# Mutations in a nanobody designed against ArsR

The target is the regulatory protein ArsR from Alphaproteobacteria.

Target sequence: MQSALTLLSALAEPTRLAAVRLLWDGHEHCVCELVRVLGVTQSRMSRHMAVLKQAGVVVDRRDAQWVRYRRNPELPAEQATIINAVLTTLDASSNRRAA

Starting nanobody, numbered sequentially along the chain: QVQLVESGGGVVQPGRSLRLSCAASGSTSNILAMGWYRQAPGKQRELVASIVIVLGLTNYADSVKGRFTISRDNSKNTMYLQMNSLKPEDTAVYYCYAIKRDSSSGIYAKIYDYWGQGTQVTVSS

In silico complex, binder last:
């Protein structure tokens, strides 16, 4: 059972949540770009991305020697709704508008 | 294009405090992260502190943890670095930086680094 608990657990970490916010721009990002923006080690970022992938939140693609991530285009509608609601809450408090 | 202007540098005695400011202007939408690097003479630029805009996540070099605090005023597009308990080894030129997304090409988001011109901090007795 790929459950709501699995999804919520995957999102309940600040670095993973910031990564999801970034990936919901609709583009692919290599782990190197995520590391640079989010300010964590590459090994930690890779572990976070594995958690998100296992939860079905993101998918990966090999590009030569790099792994690139993007939002999972086949997210079930109810899971996409949960993620979007969480991101809306983030946007209200964290404030993309301030940029 | 984003323009970054630092201020607040100076000469202080050990143990004192300084507050650096970095004002961002121009095309400031899609800034993903901002922060501070420093470079002492004859050394490589090193990350001091950063802040991820979407969540306000902060990162610090081990050498400054507990002494420096990065913060951002969203209403003014201004970032600050509060530097307490300054030590001679903090002497450096401090550079503000910003990372901005540009989604103009391909399936990749291009990200660009923008840098200020730097402000000198000197800690000496």
């Amino acid at each position: 059972m790929q459950s709501a608990l699995t999804l919520l657990s995957a999102l309940a970490e600040p670095t993973r949540l910031a990564a999801v916010r970034l990936l919901w721009d609709g583009h692919e990002h290599c782990v190197c770009e995520l590391v640079r923006v989010l300010g964590v080690t590459q090994s930690r970022m890779s572990r976070h991305m594995a958690v998100l992938k296992q939860a079905g939140v993101v998918v990966d693609r090999r590009d030569a020697q790099w792994v690139r991530y993007r939002r999972n285009p086949e997210l079930p509608a109810e899971q996409a709704t949960i993620i979007n609601a969480v991101l809306t809450t983030l946007d209200a408090s964290s404030n993309r508008r301030a940029a | 294009q984003v323009q970054l202007v630092e201020s607040g540098g100076g000469v202080v005695q050990p143990g004192r405090s300084l507050r650096l400011s970095c004002a961002a202007s121009g095309s400031t939408s899609n800034i993903l992260a901002m922060g501070w690097y420093r470079q002492a003479p004859g050394k490589q630029r090193e990350l001091v502190a950063s802040i991820v805009i979407v969540l306000g996540l902060t990162n610090y070099a081990d050498s400054v943890k507990g002494r420096f605090t990065i913060s951002r005023d969203n209403s003014k597009n201004t970032m600050y670095l509060q530097m307490n308990s300054l030590k001679p080894e903090d002497t450096a030129v401090y550079y503000c930086y910003a990372i901005k997304r540009d989604s103009s090409s391909g399936i990749y988001a291009k990200i660009y680094d923008y840098w200020g011109q730097g402000t000198q901090v000197t800690v000496s007795s």

All structures and effects on binding are computed rather than measured.

1. A33S/G56S/I99F is expected to help. Binder S33 keeps the packing against target V37 and adds a hydrogen bond to its backbone. F99, like the isoleucine, lies against target R36 and V37, while position 56 makes no lasting contact. The new bond and larger side chain may outweigh the loss of a backbone hydrogen bond to target E28 and a salt bridge to R36. All three mutations are carried forward.

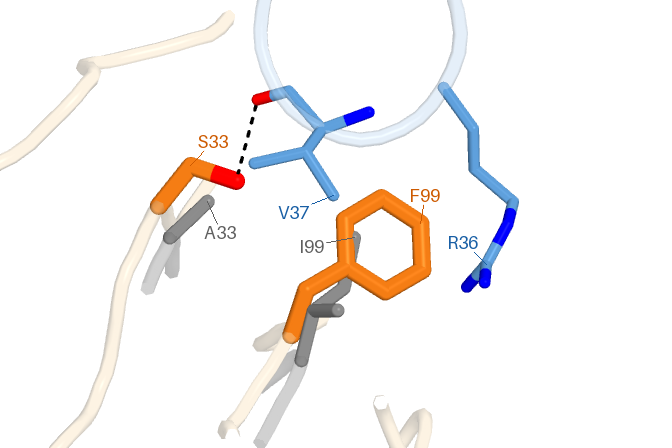
I99F and A33S beside target R36 and V37, with old side chains gray, new ones orange and target residues blue. These views use one predicted model apiece and draw its polar contacts as dashes; the text follows the consensus of the predictions, so the two can differ.

2. V52Y/F99Y/A109D/D113W gives a large predicted loss. Binder Y52 reaches target A18 and V37 as well as L38, Y99 keeps the phenylalanine's contacts, and W113 rests on R36. However, D109 gives up target H27, and binder V54 and L55 lose R21 and L17, respectively. The bulky Y52 may displace its own loop, CDR2.

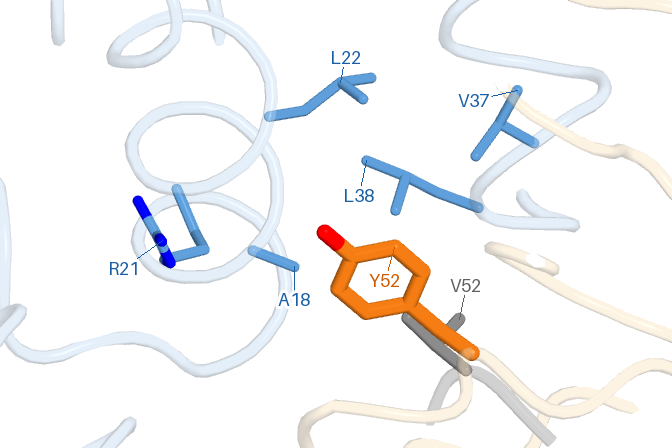
V52Y with target A18, R21, L22, V37 and L38.

3. I53P/F99L/I111Q is strongly disfavored by the calculation. The candidate cannot be placed reliably, so its contacts offer no explanation. Binder F99 and I111 both previously cover target V37, and a smaller or more polar side chain may do this less well.

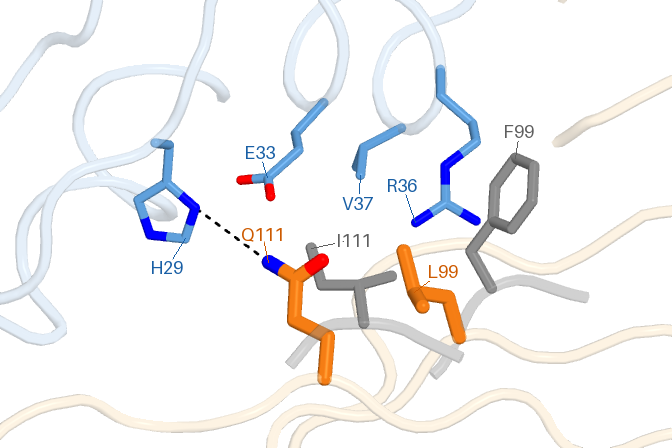
I111Q and F99L near target H29, E33, R36 and V37.

4. V52A/L55G/I111T is predicted to bind much more weakly. Binder G55 forms a backbone hydrogen bond to target S94 but loses the leucine's packing on P14, L17 and L90. A52 and T111 only graze the target. The lost nonpolar contact probably outweighs new bonds elsewhere to target H29 and R36.

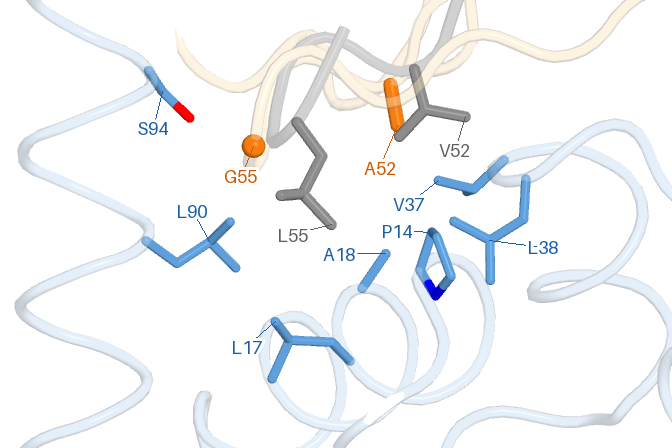
L55G and V52A with target P14, L17, V37, L38, L90 and S94.

5. S33N/S50R/N59L is expected to hurt considerably, and no dependable binding orientation emerges. Leucine cannot reproduce the side-chain hydrogen bond from binder N59 to the backbone of target L38. Arginine may also be too large where binder S50 skims target L38 and G39.

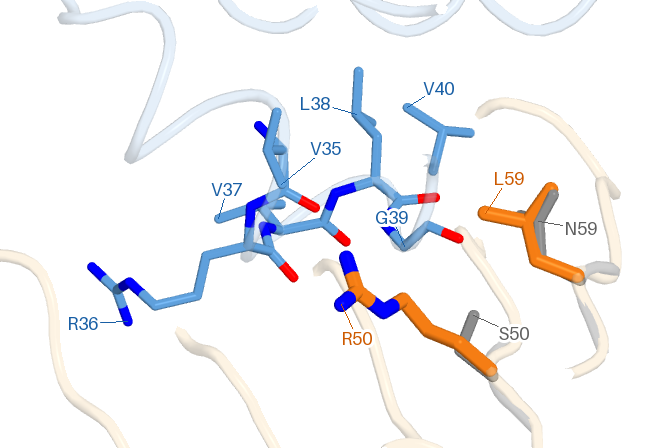
S50R and N59L overlaid on the earlier design's pose, beside target V35 through V40.

6. S33I/S50N/L57A/R101Y is computed to be highly unfavorable. The position of the nanobody is uncertain, so only the former contacts offer clues. The mutations remove the hydroxyl that bonds to target V37 and the charge that pairs with D25, and they shorten the side chain on P14.

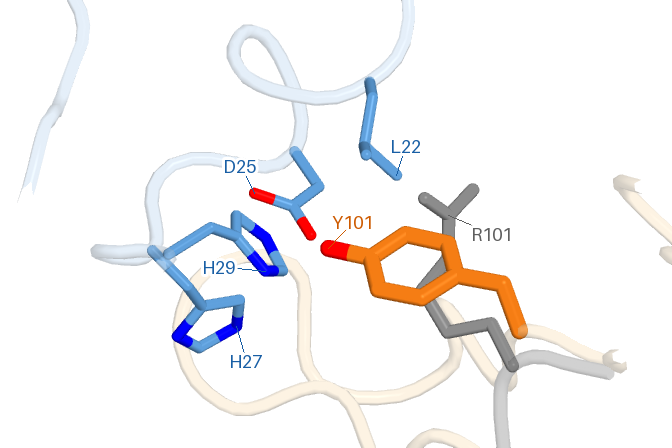
R101Y overlaid on the earlier design's pose, near target L22, D25, H27 and H29.

7. I53V/L57V/N59D/R101Q produces a large predicted loss, with no trustworthy model of the complex. Glutamine cannot keep the salt bridge from binder R101 to target D25. Aspartate at position 59 lacks the amide donor that probably serves the backbone of target L38.

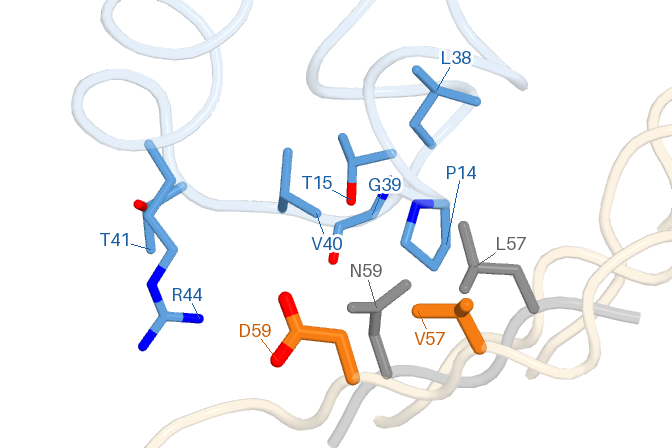
N59D and L57V with target P14, T15, L38, G39 and R44.

8. For V52L/N59F/F99H, the calculation predicts much weaker binding and leaves the pose unresolved. Phenylalanine cannot hydrogen-bond to target L38 as binder N59 does, and histidine puts a more polar ring at the position facing V37. Either could contribute.

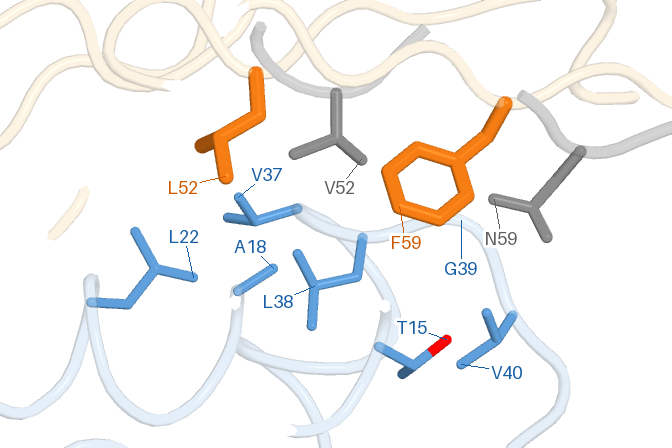
V52L and N59F near target A18, L22, V37, L38 and G39.

9. S50R/L57T/D113H is strongly disfavored, and its placement is too uncertain to assign contacts. Threonine offers target P14 less nonpolar surface than leucine. As in candidates 5 and 6, a larger residue at binder position 50 may crowd the target, although that change is never made alone.

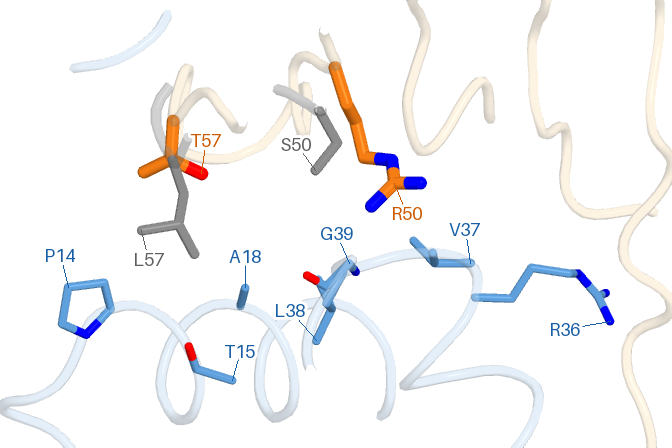
S50R and L57T with target P14, T15, L38 and G39.

10. V52A/L55W/I111L is predicted to bind more tightly. Where leucine touches target P14, L17 and L90, binder W55 spans L17, A18, R21, L87, L90 and S94 and hydrogen-bonds to D91. The broad indole, with its NH donor, appears well suited to this helical surface. The pose shifts: A52 meets target V37, L111 stays on E33, and binder S33 bonds to the backbone of R36 instead of V37. V52A also occurs in candidate 4, so it does not ensure a gain by itself. This becomes the best design so far.

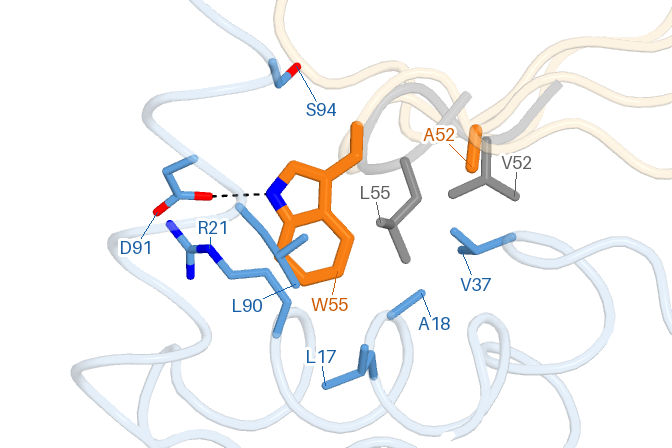
L55W and V52A with target L17, A18, R21, V37, L90, D91 and S94.

11. S50A/L57F/Y97W/R101S is expected to hurt. Binder F57 extends from target P14 to T15, A18 and L38, W97 settles against R36, and A50 stays marginal. S101 hydrogen-bonds to target E33 but loses the arginine's salt bridge there and its contacts with E28 and H29. That cost may exceed the benefit of added packing.

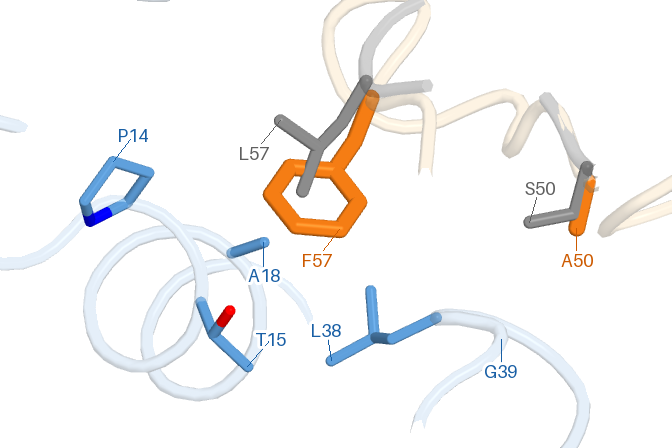
L57F and S50A beside target P14, T15, A18, L38 and G39.

12. W55L/L57I/L111T is computed to be very unfavorable. Binder L55 retains target L17, A18 and L90 but loses R21, L87, S94 and the bond to D91. I57 adds target A18, and T111 trades packing on E33 for a hydrogen bond to R36. The result suggests that the tryptophan matters, without isolating it.

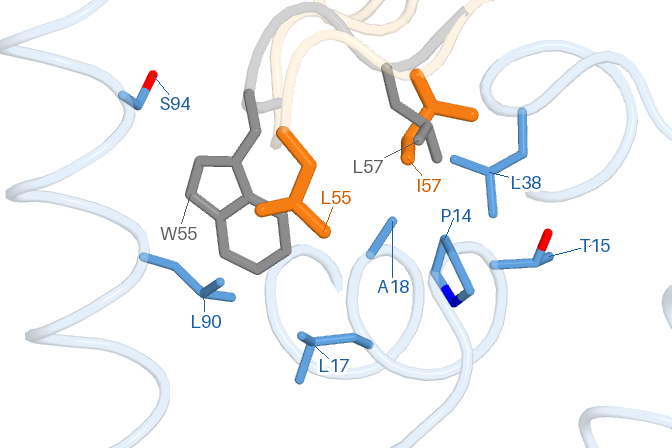
W55L and L57I with target P14, L17, A18, L90 and S94.

13. A52L/R101S/L111N brings a large predicted loss. In a shifted pose, binder S101 keeps none of the arginine's contacts, L52 and N111 only brush the target, and V54 leaves target A18 and R21. New hydrogen bonds to the backbones of target V37 and G39 apparently do not compensate.

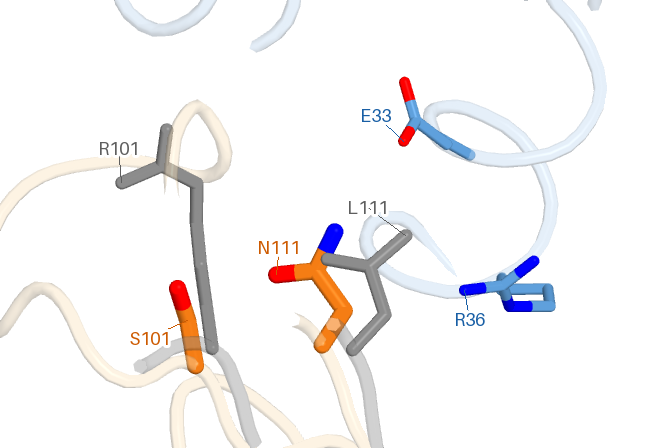
R101S and L111N near target E33 and R36, with the old binder overlaid on the new pose.

14. I53T/L57Y/S103R/Y108Q is favored by the calculation. Whereas leucine touches only target P14, binder Y57 also covers T15, A18 and L38 and hydrogen-bonds to T15. R103 gains contact with target H27, T53 stays off the interface, and Q108 largely releases D63 and R68. F57 in candidate 11 covers the same patch, so the hydroxyl, the retained R101 or the accompanying mutations may explain the difference. All four mutations are carried forward.

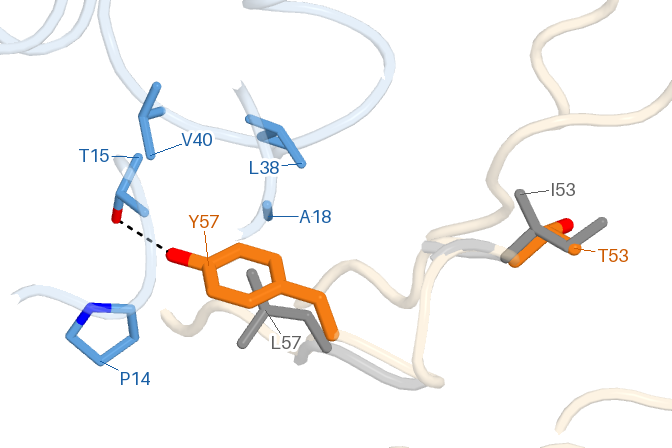
L57Y and I53T with target P14, T15, A18, L38 and V40.

15. L32I/Y57N/F99L/R103S is predicted to bind far more weakly. Binder N57 bonds to the backbone of target P14 and touches A18, but leaves T15 and L38. I32 loosens on target V37, L99 loses E33, and S103 loses H27. Reduced packing across several sites is a likely cause.

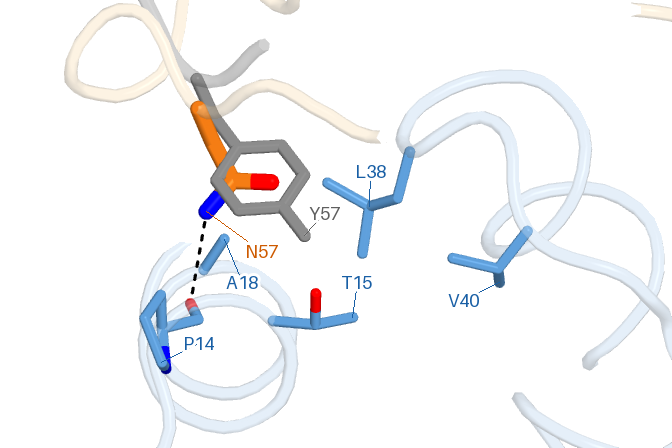
Y57N beside target P14, T15, A18, L38 and V40.

16. A52V/N59L/R103H/Q108E is expected to hurt substantially. Binder L59 touches target L38 and G39 without the asparagine's hydrogen bonds to their backbones. The pose shifts, V52 makes only glancing contact, and binder S33 loses target R36 and V37. H103 keeps target H27, while E108 pairs with R68 but approaches the like-charged D63. Both lost hydrogen bonds and repulsion may contribute.

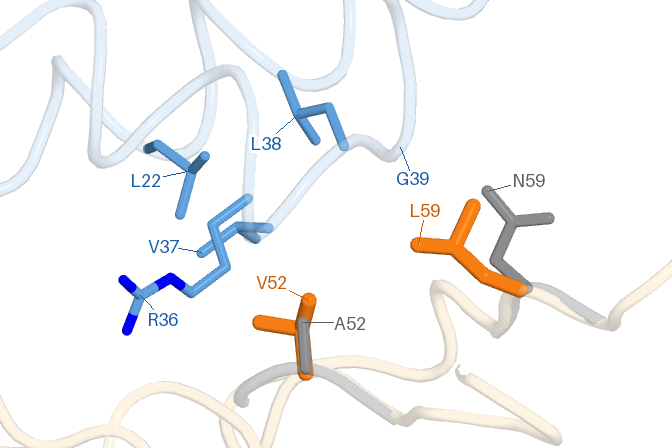
N59L and A52V near target L22 and R36 through G39, with the old binder overlaid on the new pose.

17. F99I/R103S/Q108Y, which restores three starting residues, is computed to be unfavorable. Binder I99 keeps target R36 and V37 but loses E33, S103 loses H27, and R101 no longer bonds to H29. Y108 regains packing on target R68, which seems insufficient to offset these losses.

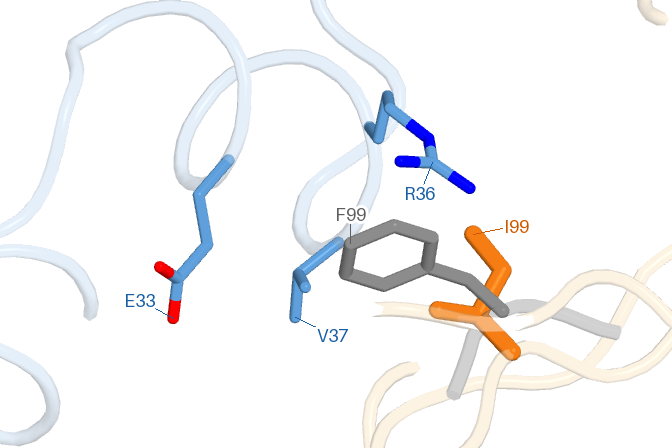
F99I with target E33, R36 and V37.

Candidate 14 is the best design overall. It combines the mutations of candidates 1, 10 and 14, has a confidently modelled interface, and is predicted to bind much more tightly than the starting nanobody.

Final sequence: QVQLVESGGGVVQPGRSLRLSCAASGSTSNILSMGWYRQAPGKQRELVASIATVWSYTNYADSVKGRFTISRDNSKNTMYLQMNSLKPEDTAVYYCYAFKRDRSSGIQAKLYDYWGQGTQVTVSS

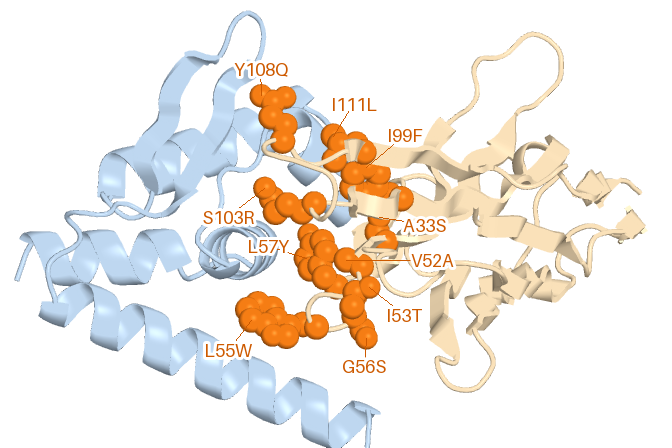
The final complex, with the target pale blue, the binder pale orange and side chains that differ from the start as orange spheres.

Because every candidate carries several mutations, preferences at single positions are inferences. The predictions favor two aromatic residues in CDR2 that combine broad packing with a hydrogen bond: W55 against target L17, R21, L87, L90 and D91, and Y57 against P14, T15, A18 and L38. Binder S33 and N59 supply compact polar groups for the target backbone from R36 to G39, while nonpolar L32, A52 and F99 surround target V37. In CDR3, positively charged R101 pairs with target D25 and E33, supported by L111 on E33, R103 on H27 and D113 on R36.

The predictions disfavor candidates that replace binder S33, N59, F99 or R101, shrink W55 or Y57, enlarge position 50 or 52, or make position 111 polar. They favor added aromatic contact when the backbone hydrogen bonds and the charge at position 101 are preserved.